User: The target is a thioesterase superfamily protein from Actinomycetes.

Target sequence: MTDEQLRTRHGKSLRYMFTKVPFVAALGLELVQWDTEGVVTVRMPVSDLADNGGGTPHGGAIATLLDTAGAAAVWNGHDYERGTKGSTVSLSVNYLGAARGEAVTAEARCVRRARELNYALIEAVSESGRPVASAILTYRIVP

Starting nanobody: QVQLVESGGGVVQPGRSLRLSCAASGFIFSFKAMGWYRQAPGKQRELVASILSPGGVTNYADSVKGRFTISRDNSKNTMYLQMNSLKPEDTAVYYCATIIFTLLGYEEYWGQGTQVTVSS

In silico complex, binder last:
């Protein structure tokens, strides 16, 4: 597989996550940037579905943003000879602040690729730049 | 040690332009979101613009949209704020800032600020 063919396949994997995964699509998660291998930026807009009932994002919606961004970072640069079936093994979240009435942007970096296990760090800030959450994701990919 | 140093402030007439710079050191610049904040006398510090890592995602306060442009050059560890069509209400001390996430939280780092004065 040429480098161009590989990057085209990375793009298809990422677009699938943001268009065909129903929960991701329902939250309106937007893939903002993925140009650098192992790095993605994902935005969660303000929505009623994401709201905790008090004008800030639900903790589960934040976790979904972090999980999705981390998984996308893992797939962004993935060697498909290592596998094509992925799942989250663990997600550890630190909730650091509220995003009242603001979109939240997560930046995720894949920091290690072992045989099946892949590790990502995710940092999320509000639209105004305030810290919202951070996370560590372990993501498994098998044939 | 984390350091942020602003430059480029000054006194200008309304309608003119200024370009602010923030030189950063002591951390991996390309991994961090950066922001410009301002504080006018007697007012609370407010976000002016932010730019996420590694670049390309920006956000602006409504009062500066269309007039100010934030950018970064990761090879020079420098963030910029191009301020066009300046108004007297843009008069403030401008600060650059970043947030560095830790295992259980975060730390904020701020520059010392640069004065921008817009007056006729």
């Amino acid at each position: 597989m040429t480098d161009e063919q590989l990057r085209t396949r990375h793009g298809k994997s990422l677009r699938y996550m943001f268009t065909k995964v129903p929960f991701v699509a329902a939250l309106g998660l937007e893939l903002v940037q993925w140009d650098t291998e192992g790095v993605v930026t994902v935005r969660m807009p303000v929505s009623d579905l994401a709201d905790n009932g008090g004008g800030t994002p639900h903790g589960g919606a934040i976790a979904t943003l972090l999980d999705t961004a981390g998984a996308a970072a893992v797939w962004n640069g993935h060697d498909y000879e290592r596998g094509t079936k992925g799942s989250t093994v663990s997600l550890s979240v630190n909730y650091l602040g509220a995003a009242r009435g603001e979109a939240v942007t997560a930046e995720a970096r894949c920091v290690r690729r072992a045989r099946e296990l892949n590790y990502a760090l995710i940092e999320a800030v509000s639209e105004s730049g305030r810290p919202v959450a951070s996370a560590i994701l372990t993501y498994r990919i098998v044939p | 040690q984390v350091q942020l140093v602003e430059s480029g402030g000054g006194v200008v007439q309304p309608g003119r332009s200024l370009r602010l710079s923030c030189a950063a050191s002591g951390f991996i610049f390309s991994f961090k979101a950066m922001g410009w904040y301002r504080q006018a006398p007697g007012k609370q510090r407010e976000l002016v613009a932010s730019i996420l890592s590694p670049g390309g995602v920006t956000n602006y306060a409504d009062s500066v949209k269309g007039r100010f442009t934030i950018s970064r050059d990761n090879s020079k560890n420098t963030m910029y704020l191009q301020m066009n069509s300046l108004k007297p209400e843009d008069t403030a001390v401008y600060y650059c800032a970043t947030i560095i996430f830790t295992l259980l939280g975060y730390e904020e780092y701020w520059g010392q600020g640069t004065q921008v004065t817009v007056s006729s």

All structures and binding effects discussed here are computed rather than measured.

With each chain numbered sequentially, what happens on changing the binder's Phe101 to Ile?

Model: The variant is predicted to bind far more weakly than the start. In CDR3, Phe101 rests against target Leu96, Glu123, Val125, Pro131 and Ser134. Ile yields no reliable pose, perhaps because a smaller, branched side chain cannot cover that partly hydrophobic patch.

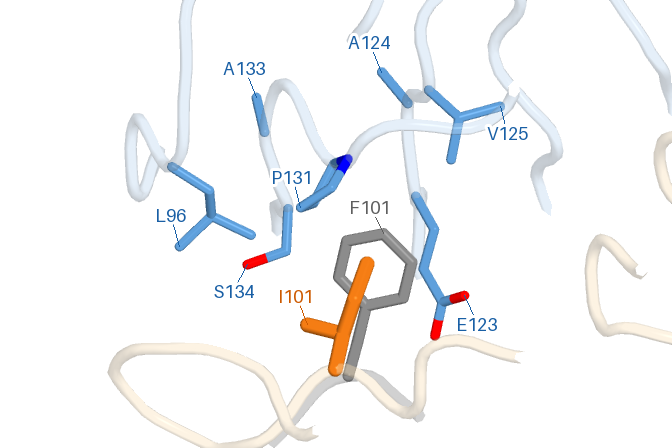
Phe101 to Ile, with the old side chain gray, the new one orange and target residues blue, including Leu96, Glu123, Val125 and Pro131. Throughout, dashed lines are the polar contacts of just the one model drawn; the text goes by what most predictions agree on, which may be fewer bonds.

User: What about binder Leu104 to Val?

Model: It ranks about the same, so the start remains the running best. Either side chain only grazes target Asn94 and Leu96. Binder Ser50 gains a hydrogen bond to the backbone of target Glu127, without evident benefit.

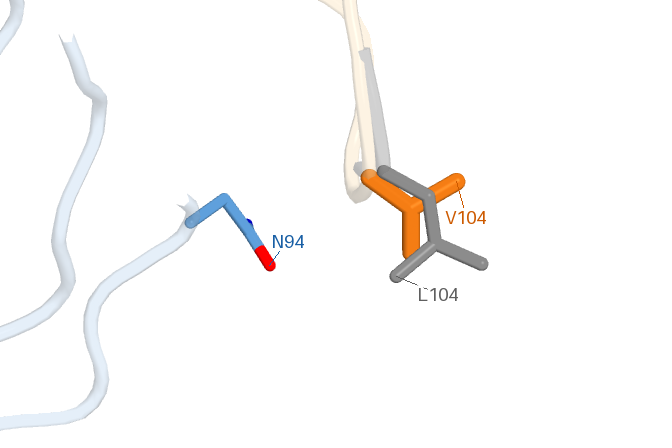
Leu104 to Val, beside target Asn94.

User: And Ser30 to Thr with Gly105 to Arg?

Model: The pair scores below the start. Originally, CDR1's Ser30 makes a backbone hydrogen bond with target Arg109, and CDR3's Gly105 brushes target Leu96. The variant cannot be placed reliably, and neither change can be blamed separately.

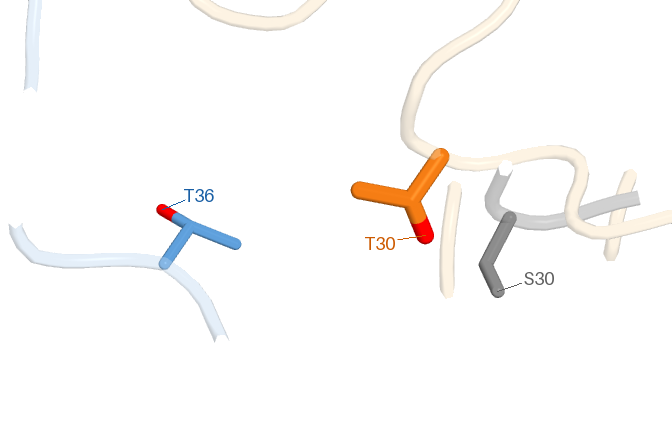
Ser30 to Thr, near target Thr36.

User: How does Leu52 to Pro with Leu104 to Phe fare?

Model: It brings a large predicted loss. Leu52, in CDR2, lies against target Thr105, while Leu104 is peripheral. Proline might distort CDR2, but with two changes and an uncertain pose, that is only an inference.

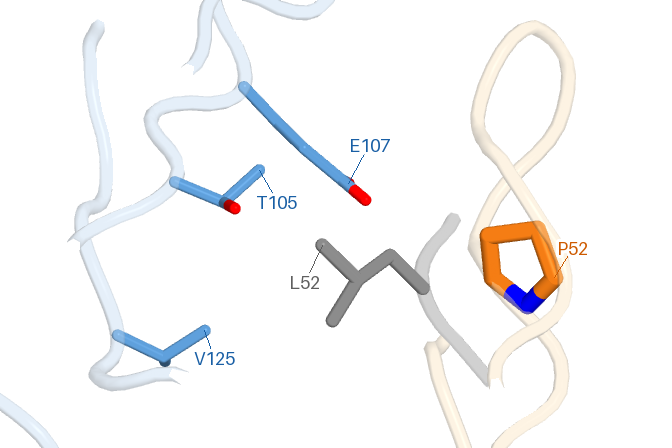
Leu52 to Pro, with target Thr105, Glu107 and Val125.

User: What does Phe31 to Tyr do?

Model: It scores level with the start and is not kept. Both rings lean on target Arg109 from CDR1, so the added hydroxyl seems to contribute little.

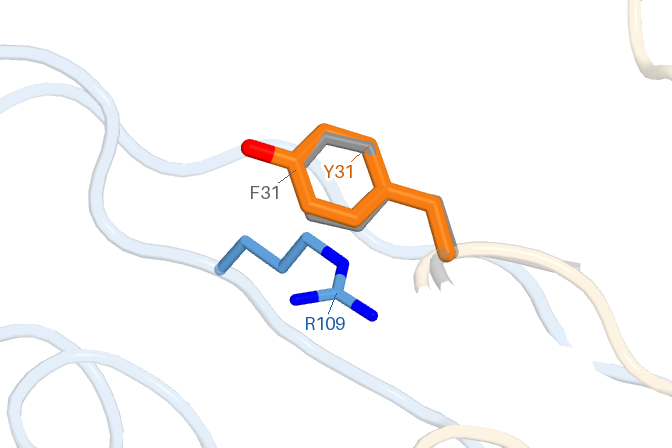
Phe31 to Tyr, beside target Arg109.

User: And Tyr106 to Lys?

Model: This ranks far worse. The CDR3 tyrosine covers target Leu96 and Pro131, and no dependable pose emerges with lysine. These nonpolar loop residues probably suit a broad ring better than a flexible, charged chain.

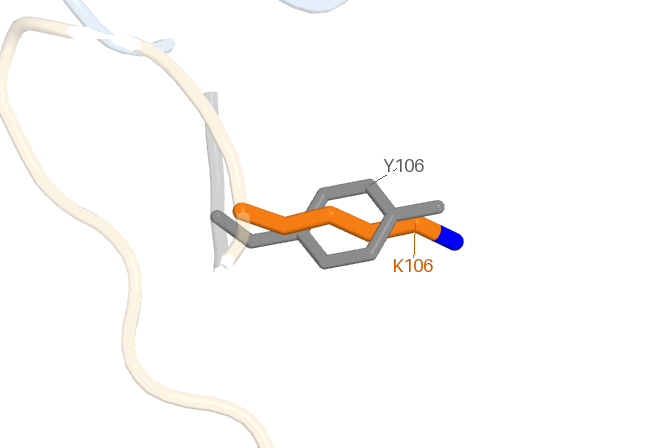
Tyr106 to Lys, with the old binder overlaid on the new pose and no target residue near enough to draw.

User: What follows from Ala33 to Arg?

Model: The variant is predicted to bind more tightly and becomes the running best. Ala33, in CDR1, has no consistent contact, whereas arginine reaches target Val125, plausibly using the hydrocarbon part of its long side chain.

CDR2 also adjusts. Ser53 gains a backbone hydrogen bond with target Gln33, Val57 meets that same residue, and Pro54 leaves it for target Val39. Leu52 loses contact with target Thr105.

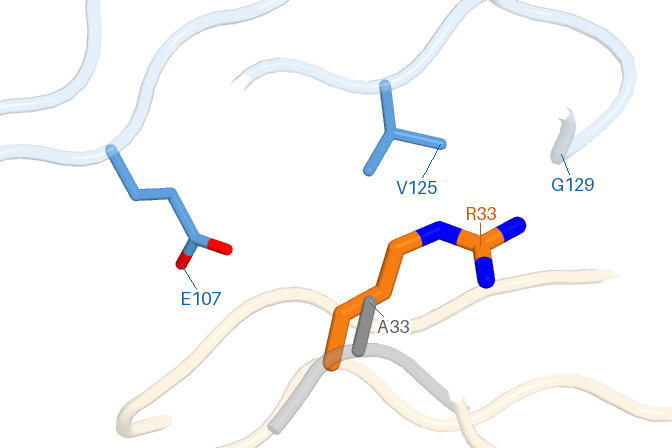
Ala33 to Arg, with target Glu107, Val125 and Gly129.

User: With Arg33 in place, what about Leu52 to Pro?

Model: It underperforms the running best in silico. Leucine now sits against target Glu107, which proline hardly reaches. Binder Lys32 loses its salt bridge to target Glu123, and binder Ser53 its backbone hydrogen bonds with target Gln33 and Glu107. Proline's constrained backbone may therefore disturb the surrounding loops.

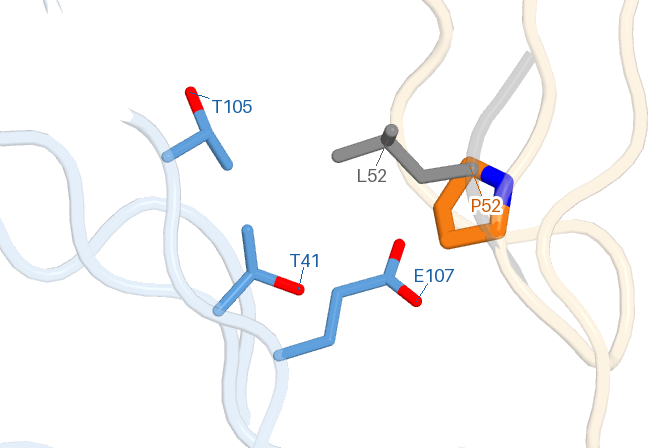
Leu52 to Pro, with target Thr41, Thr105 and Glu107.

User: And Leu52 to Arg together with Phe101 to His?

Model: They score far below the running best, with no trustworthy pose. Leu52 contacts target Glu107, and Phe101 covers the patch around target Leu96 and Pro131. Making both more polar may spoil this packing, though their effects cannot be separated.

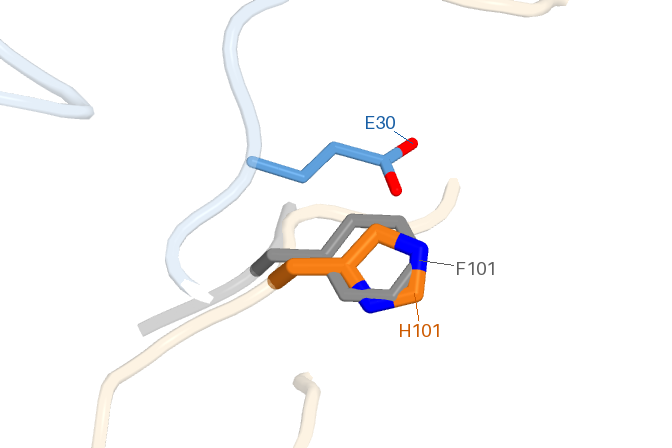
Phe101 to His, with the old binder overlaid on the new pose and target Glu30 drawn.

User: How about Phe101 to Arg alone?

Model: Binding is predicted to be far weaker, and the binder's placement is uncertain. Although target Glu123 borders the ring's site, a possible charge pair apparently cannot replace packing against target Leu96, Val125 and Pro131.

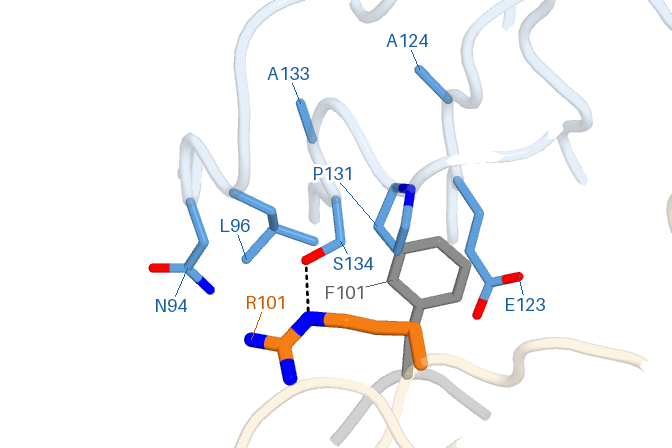
Phe101 to Arg, with target residues including Leu96, Glu123, Pro131 and Ser134.

User: What about Leu52 to Phe with Leu104 to Phe?

Model: This is a predicted gain, and both changes enter the running best. Where Leu52 meets target Glu107, Phe52 spans target Thr105, Glu107 and Val125, as a flat ring can across neighboring strands. Position 104 goes from no stable contact to skimming target Asn94 and Leu96.

Binder Ser53 loses a hydrogen bond to target Glu107, and Phe101 loses target Val125. The contacts point toward Phe52, but this pair does not isolate it.

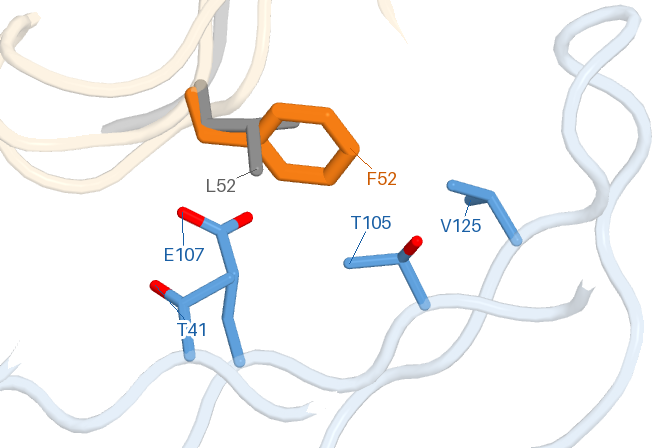
Leu52 to Phe, with target Thr41, Thr105, Glu107 and Val125.

User: And Phe52 to Lys with Gly105 to Ile?

Model: The variant ranks far worse and has no credible pose. Lysine removes the ring lying across target Thr105, Glu107 and Val125, while isoleucine adds bulk where glycine just reaches target Leu96. Either could contribute.

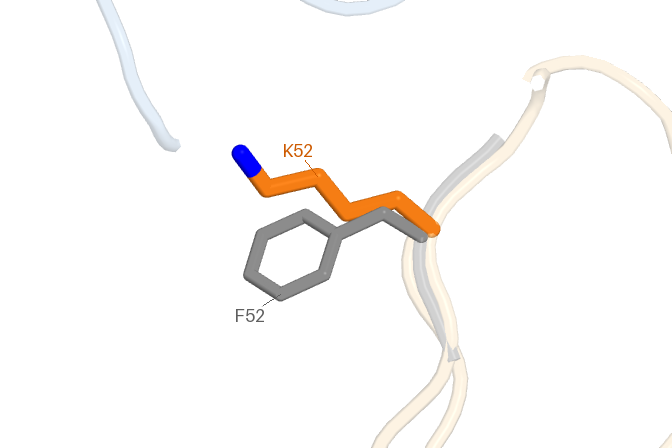
Phe52 to Lys, with the old binder overlaid on the new pose and no target residue within drawing range.

User: What does Pro54 to Thr do?

Model: It outperforms the running best by a wide margin in silico and replaces it. Proline contacts target Glu37 and Val39, whereas threonine settles against Thr36 in a target loop. Binder Ser53 regains its hydrogen bond to target Glu107 while losing its backbone bond with target Gln33. Removing proline's constraint may let CDR2 fit better.

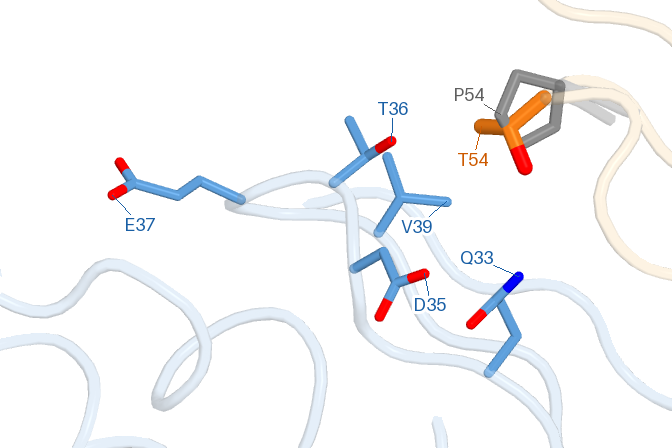
Pro54 to Thr, with target Gln33, Asp35, Thr36, Glu37 and Val39.

User: With Thr54 in place, how does Phe52 to Leu compare?

Model: It shows a large predicted loss. Leucine touches target Thr41 and Glu107 but gives up Thr105 and Val125, and binder Val57 loses target Val32, Gln33 and Thr41. New contacts from binder Phe31, Thr54 and Phe101 do not compensate. This isolates the value of Phe52, whose ring may also help position CDR2.

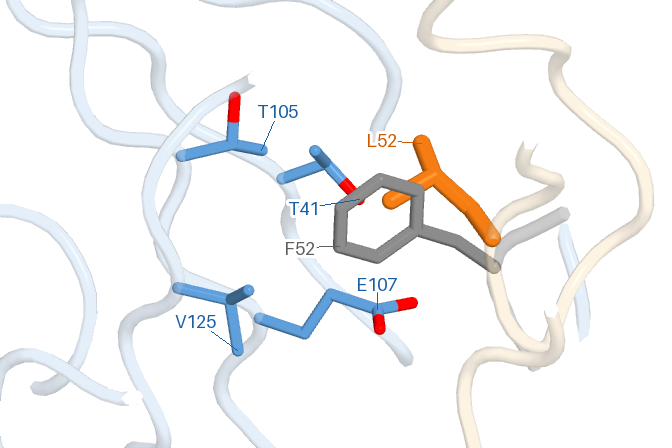
Phe52 to Leu, with target Thr41, Thr105, Glu107 and Val125.

User: And Gly56 to His with Phe101 to Thr?

Model: Together they score far below the running best. In CDR2, histidine makes fuller contact with target Gln33 than glycine does, and Thr54 gains target Val39. Thr101, however, only grazes target Leu96, Glu123 and Ser134 and misses Pro131. The missing ring is the likelier cause, given the single changes at 101.

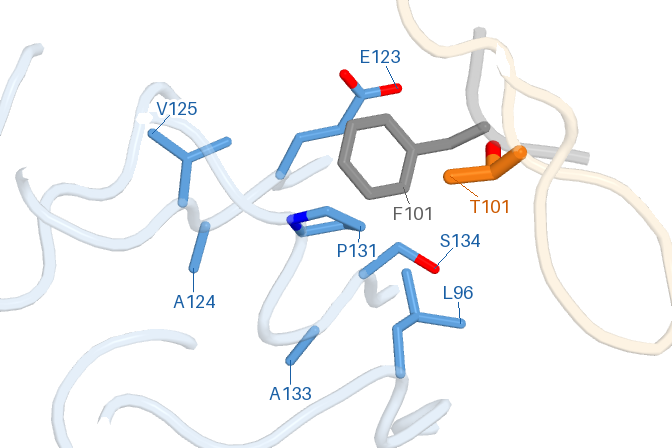
Phe101 to Thr, with target residues including Leu96, Glu123, Pro131 and Ser134.

User: What about Gly105 to Asp?

Model: Predicted binding is essentially unchanged, so glycine stays. Glycine lightly touches target Asn94 and Leu96, and aspartate just Leu96, suggesting a position at the interface's edge.

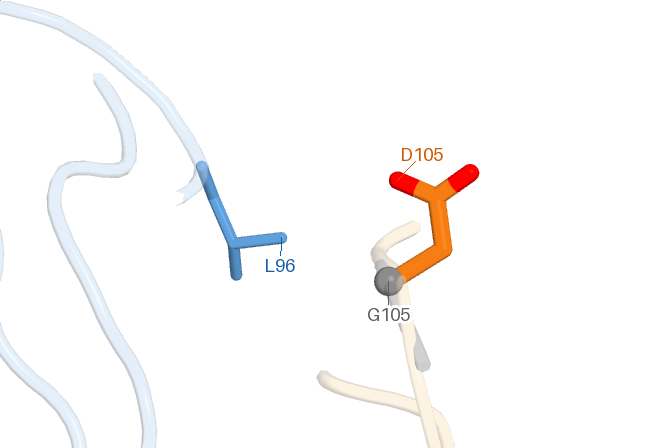
Gly105 to Asp, near target Leu96.

User: And Gly105 to Phe?

Model: It ranks alongside the running best and is not kept. Even this large ring merely brushes target Leu96, so the extra hydrophobic surface seems to find little to cover.

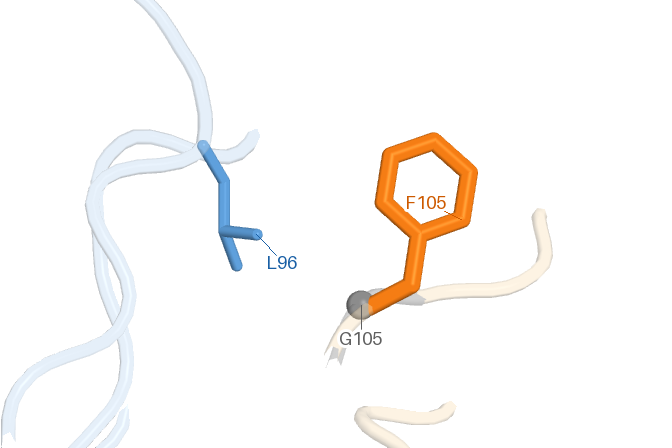
Gly105 to Phe, near target Leu96.

User: How does Phe101 to Lys fare?

Model: It is predicted to bind far more weakly, without a reliable pose. Like arginine, lysine seems unable to replace the ring's fit against target Leu96, Glu123, Pro131 and Ser134.

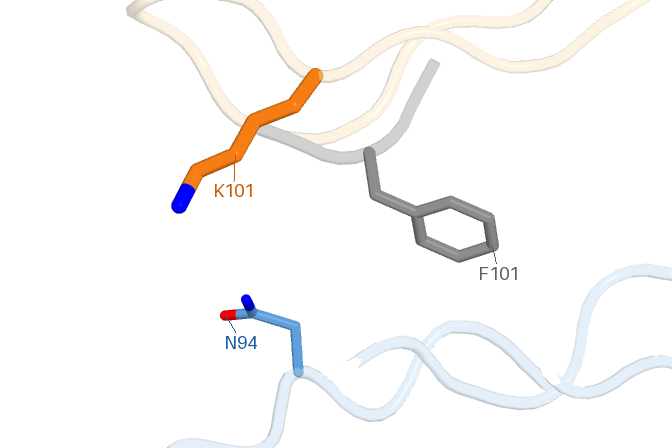
Phe101 to Lys, with the old binder overlaid on the new pose and target Asn94 drawn.

User: Which design ranks best overall?

Model: The one combining Ala33 to Arg, Leu52 to Phe, Pro54 to Thr and Leu104 to Phe. It ranks far better than the start, and its interface is modelled with confidence.

Its sequence: QVQLVESGGGVVQPGRSLRLSCAASGFIFSFKRMGWYRQAPGKQRELVASIFSTGGVTNYADSVKGRFTISRDNSKNTMYLQMNSLKPEDTAVYYCATIIFTLFGYEEYWGQGTQVTVSS

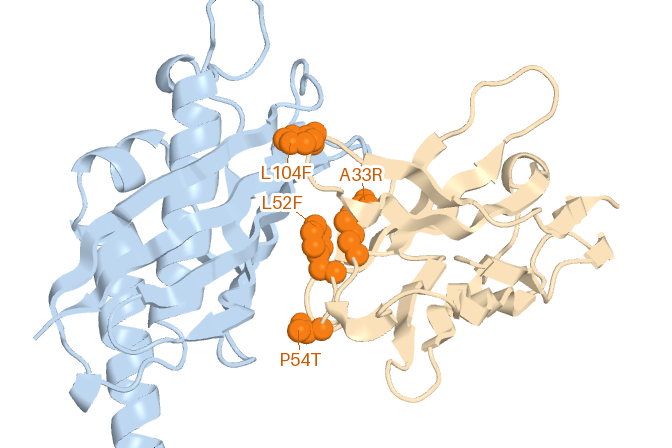
The whole final complex, with the target pale blue, the binder pale orange and side chains that differ from the start as orange spheres.

User: What does this target want from a binder?

Model: The predictions favor aromatic rings at three binder positions: Phe101 against target Leu96, Glu123, Pro131 and Ser134; Tyr106 over target Leu96 and Pro131; and Phe52 across target Thr105, Glu107 and Val125. They also favor a long arginine at 33, reaching target Val125, and threonine over proline at 54, beside target Thr36.

Polar contacts accompany this packing, though none is tested directly: binder Lys32 with target Glu123, binder Ser53 with target Glu107 and Arg109, and the backbone of binder Leu103 with target Asn94. Binder positions 31, 104 and 105 tolerate the single changes tried, and Phe104 has no demonstrated benefit of its own.

The predictions argue against proline or a return to leucine at 52, and against trading the ring at 101 for a smaller or positively charged side chain, or the ring at 106 for lysine.